Researcher: The target is a DUF952 domain-containing protein from Chloroflexota: MNSKPQKILHVTTSKIWNQFQSLPFYETESLKNEGFIHNCTKGQLLNVIGRHFSSHQALILLEIETAKLKSPLLMEESYPNDWYPHIYGRLNKDAITRVIPIEADSFGSFILPDNL

The starting antibody Fv, numbered sequentially along each chain, is: VH: EVQLQESGPSLVKPSQTLSLTCSVTGDSISSGKWSWIRKFPGNKLEYMGYIMYSGYTKYHPSLKSRISITRDTSKNQYYLQLNSVTTEDTATYYCARIQVFYWGQGTSVTVSS VL: DIVLTQSPATLSVTPGDSVSLSCRASQSEQGVFHWYQQKSHESPRLLIKYATTLMSGIPSRFSGSGSGTDFTLSINSVETEDFGMYFCQQKTQNPVTFGGGTKLEIK

Modelled complex:
């Protein structure tokens, strides 16, 4: 899977997202430390939440239109036959089409929007 | 501050396997991408491949049949193995976290009988 | 793969001269070009990131310009410490590739 999807998702928290409220860009600690921002496709979302955010009760999804990105997007195989979108630079906010709060239910599972 | 240090033999015989270690301090090798790059005697640089945060590897096509990059996260080390070496593999080998511009010192390896 | 062609291969100058080093990419790129200096027996040193951004601690006589397929590293008034190899690098696509280098040497 090497083709660039039209839309990708980034999982973050309100604490992190709010740090960038007055800036034209968004970035993560991973951009500083790893050199890229981690993202996922819709089909990868629950795996990402389960691996990295299982202790969280509330999260923020950023829906990103890949054609509007000003930084390179590479689809990279991170697990066998499982390609993840990585943004190699700052995420320009005008590429973000939706900011979607999501919450865990009483069992710790997240309820995803119908039109995701 | 992230630091990378190469170690391994300086001389390897043709047809043998070149094995190098990169020891990393200042950050975990379980995040990002960790690369091997070599510089040939004519000053040409070649990006050999990487191991990423998941443990998955990607190699330069010209080396794909001979190269292996592995890691030991408990030691915070990653490794290069290059099989069936020839004199054309004589180079200075660098480990690097190239995406954030950290390079090791480099280790000179000569392939000679 | 993106091929980076650097020219000239060797540039012989007297200290005080101003010079330009060229890097041409085989494909049009979005700004993920970097310039490195490498002196004998040292690891590469990043001078310029993203074609134009001068790294902290690098003298202001160094500058980068260009876009698309043509990139230039400029050195105003070369100093003796500037002699060595210069490499361009792209990271817009995998695999990462480097130019063949320009050797800056004393005339």
């Amino acid at each position: 899977m090497n083709s660039k999807p039209q839309k990708i998702l980034h999982v973050t928290t309100s604490k992190i997202w709010n740090q960038f409220q007055s800036l034209p860009f968004y970035e993560t600690e991973s951009l500083k430390n790893e050199g890229f921002i981690h993202n996922c496709t819709k089909g990868q979302l629950l795996n990402v939440i389960g691996r990295h955010f299982s202790s969280h009760q509330a999260l923020i999804l950023l829906e990103i239109e890949t054609a509007k990105l000003k930084s390179p997007l590479l689809m990279e195989e991170s697990y066998p036959n499982d390609w993840y979108p990585h943004i190699y630079g700052r995420l320009n906010k005008d590429a973000i089409t939706r900011v979607i709060p999501i919450e865990a239910d009483s069992f710790g599972s997240f309820i995803l929007p119908d039109n995701l | 501050e992230v630091q990378l240090q190469e170690s391994g033999p300086s001389l390897v015989k043709p047809s043998q396997t070149l094995s190098l270690t990169c020891s990393v301090t200042g950050d975990s090798i379980s995040s990002g991408k960790w690369s091997w790059i070599r510089k040939f005697p004519g000053n040409k640089l070649e990006y050999m491949g990487y191991i990423m945060y998941s443990g998955y590897t990607k190699y330069h096509p010209s080396l794909k049949s001979r190269i292996s990059i592995t890691r030991d996260t408990s030691k915070n080390q990653y490794y290069l193995q290059l099989n069936s070496v020839t004199t054309e593999d004589t180079a200075t080998y660098y480990c690097a976290r190239i995406q954030v511009f950290y390079w090791g010192q480099g280790t000179s390896v000569t392939v000679s009988s | 793969d993106i091929v980076l062609t650097q020219s000239p291969a060797t540039l012989s100058v007297t200290p005080g001269d101003s010079v330009s080093l060229s890097c041409r990419a085989s494909q049009s790129e979005q700004g993920v070009f970097h310039w490195y200096q490498q002196k004998s027996h040292e690891s590469p040193r990043l001078l310029i990131k993203y074609a134009t951004t001068l790294m902290s601690g690098i003298p202001s006589r160094f500058s980068g310009s260009g876009s698309g397929t043509d990139f230039t590293l400029s050195i105003n008034s070369v100093e003796t410490e500037d002699f060595g190899m210069y490499f361009c690098q792209q990271k817009t696509q995998n695999p990462v590739t480097f130019g063949g280098g320009t050797k800056l040497e004393i005339k």

Modeller: All structures and substitution effects here are inferred from predictions of the interface, not measured.

Researcher: What does heavy-chain Ser54Asp + Tyr56Leu do?

Modeller: Predicted affinity falls sharply, and no reliable binding mode emerges. In the starting design, these CDR-H2 residues hydrogen-bond to the target's Ser78 backbone and Glu77, respectively, and Tyr56 lies along target residues Glu77 to Pro80. Leucine cannot hydrogen-bond through its side chain, and aspartate may be repelled by Glu77.

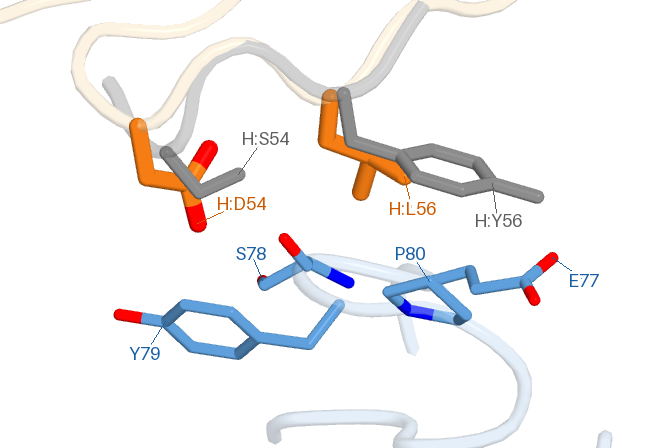
Heavy-chain Ser54Asp + Tyr56Leu, overlaid on the starting pose by target Glu77 to Pro80, with old side chains gray, new ones orange and target residues blue. The close-ups each come from a single predicted structure, whose polar contacts are dashed; the discussion ignores those that don't recur across predictions.

Researcher: And heavy-chain Tyr53Asp + Tyr56Ser?

Modeller: This is computed to be strongly unfavorable, again with an uncertain pose. Heavy-chain Tyr53 nestles among target Phe36, His38, Ser78 and His86, hydrogen-bonding to the last two. Removing both rings probably sacrifices too much buried surface.

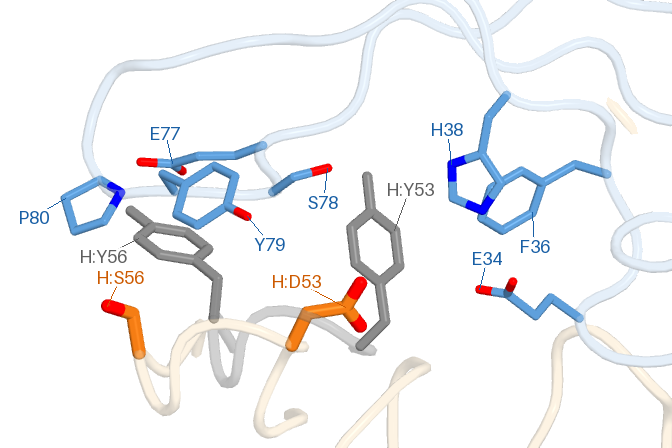
Heavy-chain Tyr53Asp + Tyr56Ser near target Phe36, His38 and Glu77 to Pro80.

Researcher: What about light-chain Gln30Thr + Thr53Glu?

Modeller: Predicted affinity is essentially unchanged, so the starting design remains the baseline. In CDR-L1, Gln30 grazes target Lys70 and Pro72, and threonine only the proline. Light-chain position 53 makes no lasting contact either way.

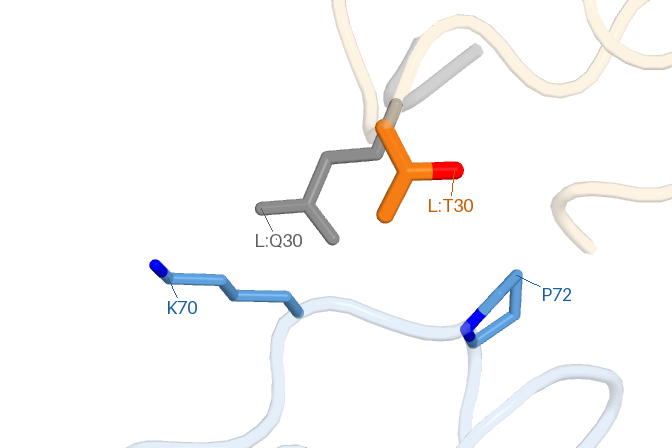
Light-chain Gln30Thr near target Lys70 and Pro72.

Researcher: How does heavy-chain Lys33Tyr + Tyr56Val + light-chain Gln93Asp fare?

Modeller: It is predicted to strengthen binding and becomes the baseline. In CDR-H1, Tyr33 gives up lysine's salt bridge to target Glu76 and hydrogen bond to Tyr88, but rests against Phe36 and His86, whose rings suit an aromatic partner. Heavy-chain Val56 keeps the contact with target Tyr79 and Pro80, while heavy-chain Lys58 gains a salt bridge to Glu77. Light-chain Asp93 stays peripheral. No single substitution can be credited.

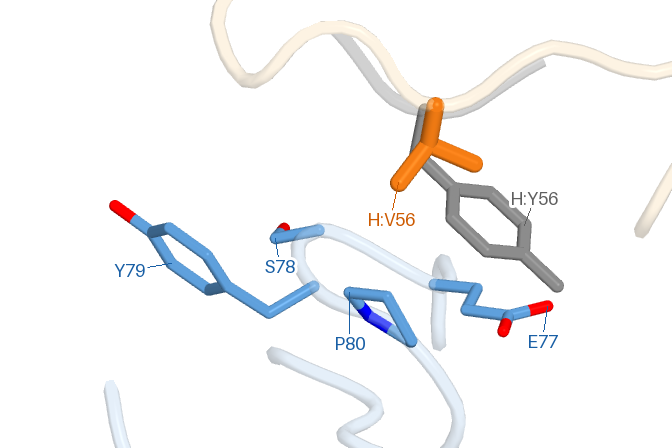
Heavy-chain Tyr56Val beside target Glu77, Ser78, Tyr79 and Pro80.

Researcher: From there, heavy-chain Tyr53Ser + light-chain Asp93Tyr?

Modeller: Predicted binding weakens greatly, with no dependable pose. Serine retains a hydroxyl but is too short to cover target Phe36 and His38 as tyrosine does. That seems the likelier cause, since light-chain Asp93 only skims the target.

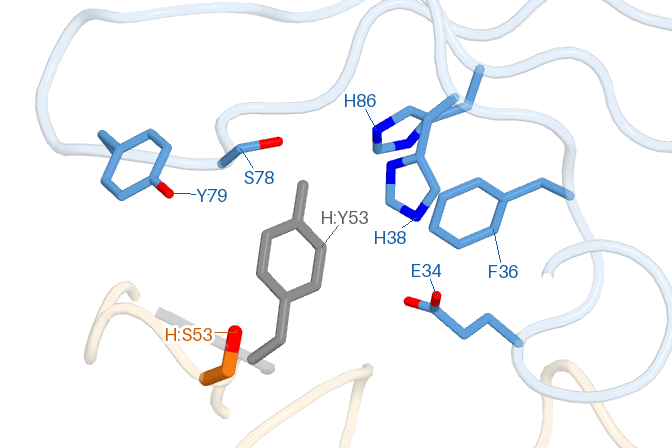
Heavy-chain Tyr53Ser near target Phe36, His38, Ser78 and His86.

Researcher: What happens with heavy-chain Ser54Thr + light-chain Thr92Arg?

Modeller: Predicted affinity drops steeply. Yet Thr54 keeps the hydrogen bond to the target's Ser78 backbone, and Arg92 in CDR-L3 brushes target Leu74 just as threonine does. Heavy-chain Lys58 loses its packing against target Glu77, which hardly explains so large a fall.

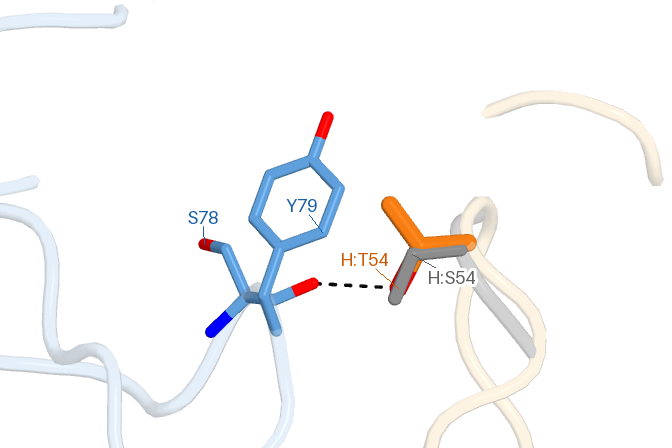
Heavy-chain Ser54Thr beside target Ser78 and Tyr79.

Researcher: And heavy-chain Asp27Gly + Tyr53Arg?

Modeller: The pair is computed to be unfavorable. Arg53 makes only glancing contact with target His38, His52 and Tyr79, losing tyrosine's packing and its hydrogen bond to Ser78. A flexible, charged chain seems a poor replacement for the ring. Gly27 loses a faint contact with target Asn33, and new contacts from heavy-chain Tyr33 to target Glu76 do not compensate.

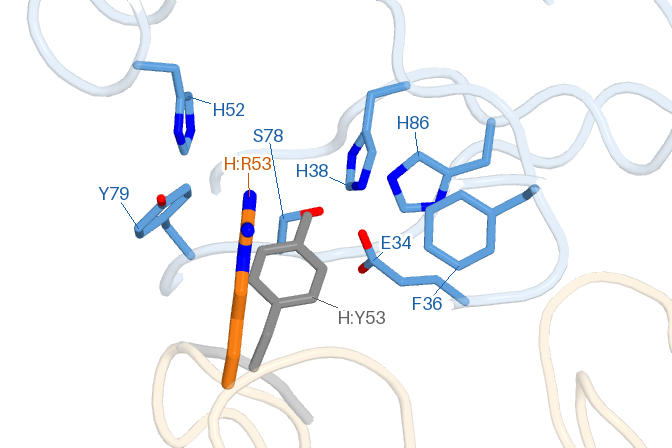
Heavy-chain Tyr53Arg near target Phe36, His38, His52 and Tyr79.

Researcher: What about heavy-chain Lys58Thr + light-chain Gln30Asn?

Modeller: This is predicted to weaken binding. Thr58 loses the salt bridge to target Glu77, and the shorter Asn30 loses the hydrogen bond that glutamine makes to target Lys4 in this baseline. Either loss could contribute.

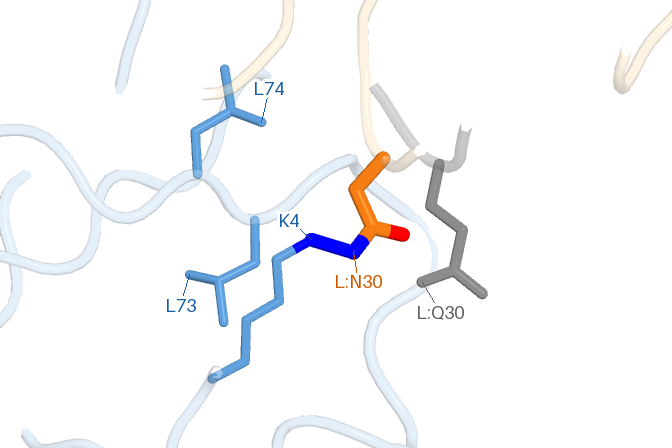
Light-chain Gln30Asn near target Lys4, Leu73 and Leu74.

Researcher: How about heavy-chain Asp27Leu + light-chain Gly31Glu?

Modeller: Predicted affinity falls. Leu27 settles against target Asn33, but Glu31 loses glycine's slight contact with target Pro72, and neighboring light-chain Val32 leaves target Tyr88. Replacing the flexible glycine may reshape CDR-L1.

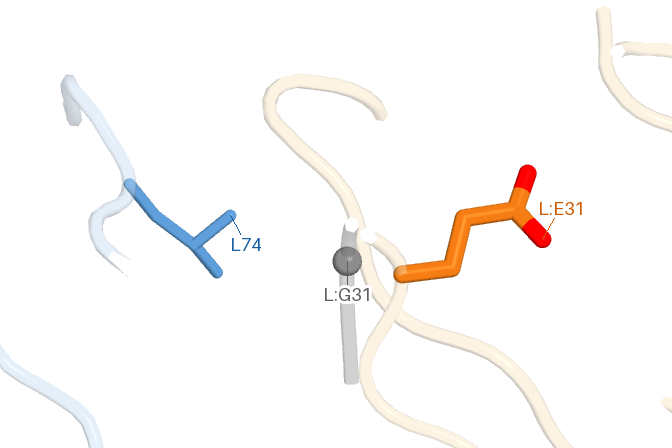
Light-chain Gly31Glu near target Leu74.

Researcher: What does heavy-chain Gly32His + Ser54Tyr give?

Modeller: A large loss of predicted affinity, with no trustworthy pose. In the baseline, Gly32 hydrogen-bonds through its backbone to target Glu34, and Ser54 sits against target Tyr79. Both small residues lie close to the target, where rings may not fit.

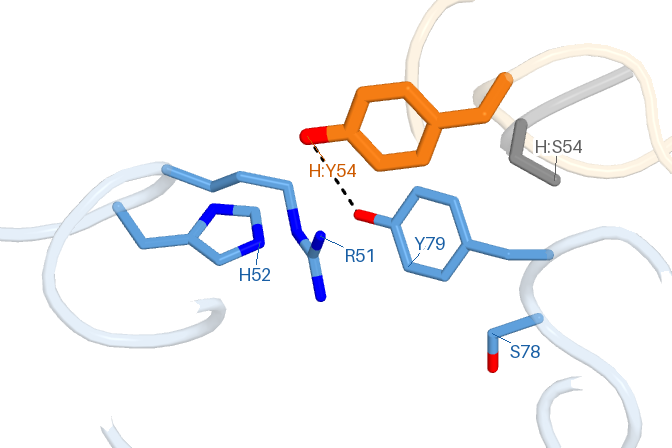
Heavy-chain Ser54Tyr near target Arg51, His52, Ser78 and Tyr79.

Researcher: And heavy-chain Gln99Asn + light-chain Asp93Glu?

Modeller: It is computed to be about neutral, and is not kept. In CDR-H3, Asn99 packs against and hydrogen-bonds to target Tyr88, which glutamine only grazes. Meanwhile Glu93 drifts out of contact, and light-chain Lys91 trades packing on that tyrosine for a hydrogen bond. These shifts may cancel.

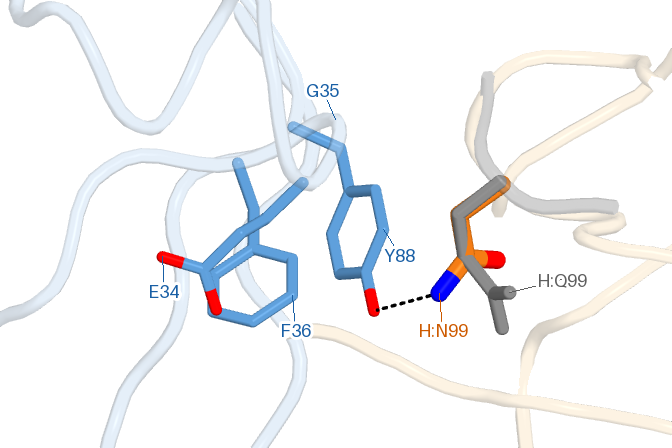
Heavy-chain Gln99Asn near target Glu34, Gly35, Phe36 and Tyr88.

Researcher: What about light-chain Thr92Met + Asp93Gln?

Modeller: That is predicted to weaken binding greatly. Met92 still only brushes target Leu74, Gln93 makes no steady contact, and light-chain Lys91 makes the same trade as before, so contacts explain little. Both candidates replacing Thr92 fare badly, suggesting it may support the shape of CDR-L3.

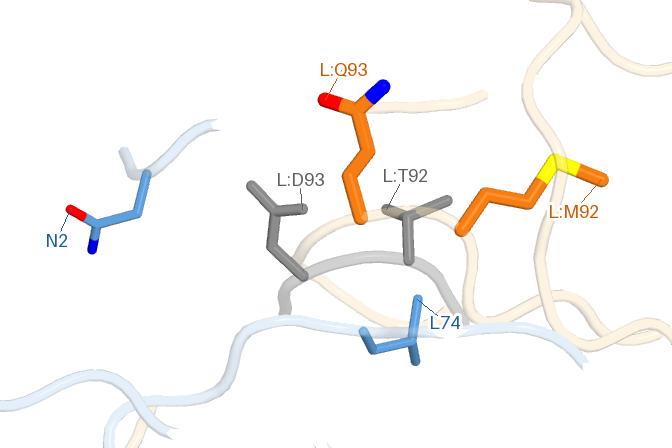
Light-chain Thr92Met + Asp93Gln near target Asn2 and Leu74.

Researcher: How does heavy-chain Gly32Ser + Tyr53Asn do?

Modeller: It is computed to be highly unfavorable, and the pose is unresolved. Asparagine lacks a ring to lay against target Phe36 and His38, and even serine might disturb the backbone's approach to target Glu34.

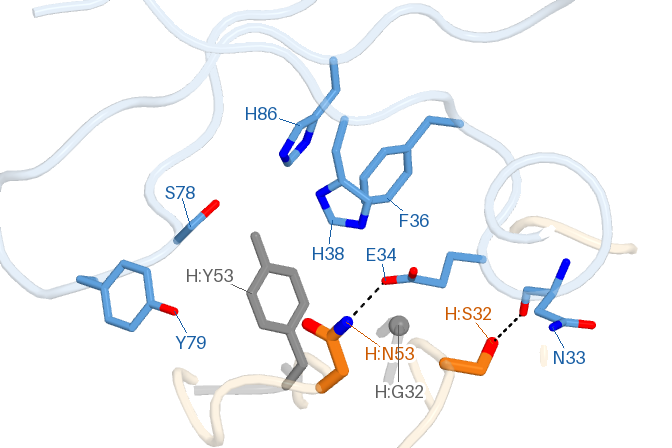
Heavy-chain Gly32Ser + Tyr53Asn near target Glu34, Phe36, His38 and Ser78.

Researcher: And heavy-chain Gln99Tyr + light-chain Gln30Arg?

Modeller: Predicted affinity declines. Tyr99 does lean on target Tyr88, but Arg30 loses the hydrogen bond to target Lys4 and brings a like charge near it. Heavy-chain Lys58 also stops packing against target Glu77.

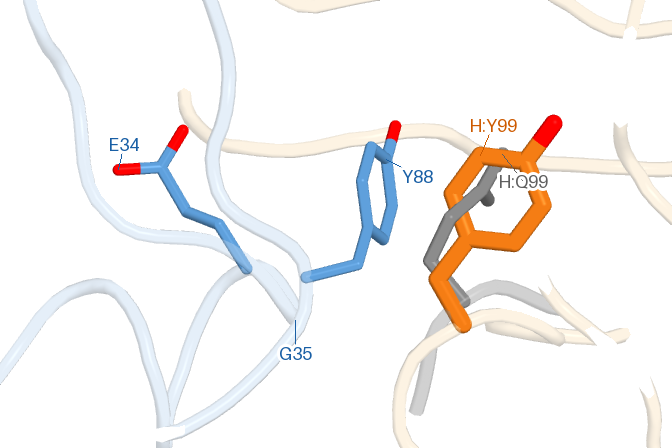
Heavy-chain Gln99Tyr near target Glu34, Gly35 and Tyr88.

Researcher: What of heavy-chain Gln99Thr + light-chain Glu29Phe + Lys91Arg?

Modeller: The combination is computed to be unfavorable. Thr99 gains contact with target Tyr88 and a hydrogen bond to the Glu34 backbone. Arg91 keeps the salt bridge to target Glu76, but hydrogen-bonds to Tyr88 instead of packing there, and Phe29 loses a faint contact with target Met1. The contacts show no clear cause.

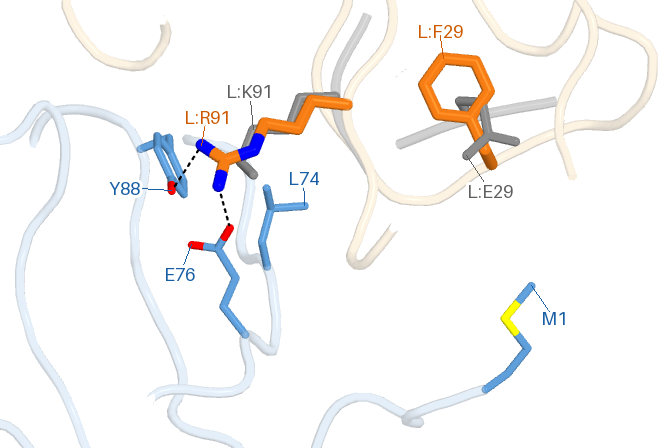
Light-chain Glu29Phe + Lys91Arg near target Met1, Leu74, Glu76 and Tyr88.

Researcher: What about heavy-chain Gln99Asn + light-chain Gln30Thr?

Modeller: Predicted affinity rises, making this the baseline. Asn99 sits against target Tyr88, while Thr30 exchanges the hydrogen bond to target Lys4 for packing on Leu74, which suits its methyl group. Each appeared earlier in a neutral candidate, so their value seems to depend on the accompanying residues.

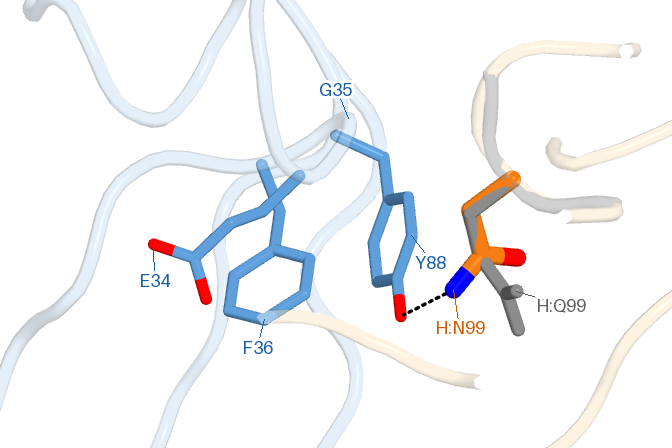
Heavy-chain Gln99Asn beside target Glu34, Gly35, Phe36 and Tyr88.

Researcher: And heavy-chain Met52Asn + light-chain Met55Glu?

Modeller: This is predicted to strengthen binding, and both are kept. Where methionine simply rests on target Ser78, Asn52 hydrogen-bonds to the backbone of Glu77 and Ser78, and heavy-chain Tyr33 also bonds to the Glu77 backbone. Heavy-chain Tyr53 shifts its packing from target Phe36 and His86 toward Tyr79. Light-chain position 55 stays out of contact, so an amide satisfying the exposed strand is the likelier explanation, though it is not isolated.

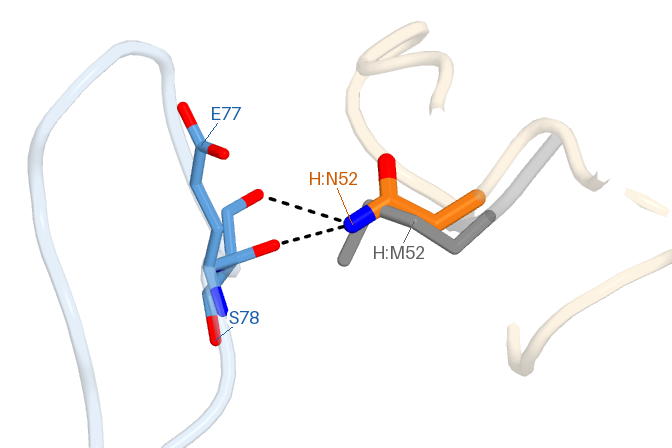
Heavy-chain Met52Asn beside target Glu77 and Ser78.

Researcher: Which design is best overall?

Modeller: That last one, with a confidently modelled interface and predicted binding far stronger than at the start. It carries heavy-chain Lys33Tyr + Met52Asn + Tyr56Val + Gln99Asn and light-chain Gln30Thr + Met55Glu + Gln93Asp.

Its sequence is: VH: EVQLQESGPSLVKPSQTLSLTCSVTGDSISSGYWSWIRKFPGNKLEYMGYINYSGVTKYHPSLKSRISITRDTSKNQYYLQLNSVTTEDTATYYCARINVFYWGQGTSVTVSS VL: DIVLTQSPATLSVTPGDSVSLSCRASQSETGVFHWYQQKSHESPRLLIKYATTLESGIPSRFSGSGSGTDFTLSINSVETEDFGMYFCQQKTDNPVTFGGGTKLEIK

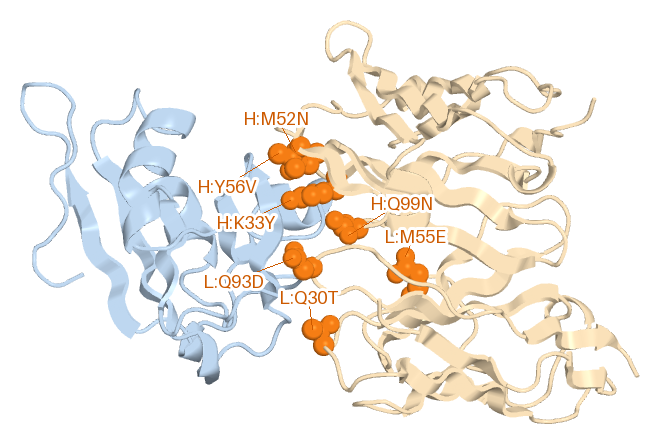
The final complex, with the target pale blue, the binder pale orange and side chains differing from the start as orange spheres.

Researcher: What does this target want from a binder?

Modeller: The predictions favor heavy-chain tyrosines at 33 and 53 against the target's Phe36, His38 and His86 patch, with hydrogen bonds from Asn52 and Ser54 to the target's Glu77 and Ser78 backbone. Valine suffices at heavy-chain 56, beside target Tyr79 and Pro80. Heavy-chain Gly32 provides a backbone bond to target Glu34, and a compact amide at heavy-chain 99 suits target Tyr88. Lysines at heavy-chain 58 and light-chain 91 complement target Glu77 and Glu76.

They disfavor removing the ring at heavy-chain 53, enlarging heavy-chain Gly32, Ser54 or light-chain Gly31, and replacing light-chain Thr92. Every candidate combines substitutions, so these preferences remain inferences.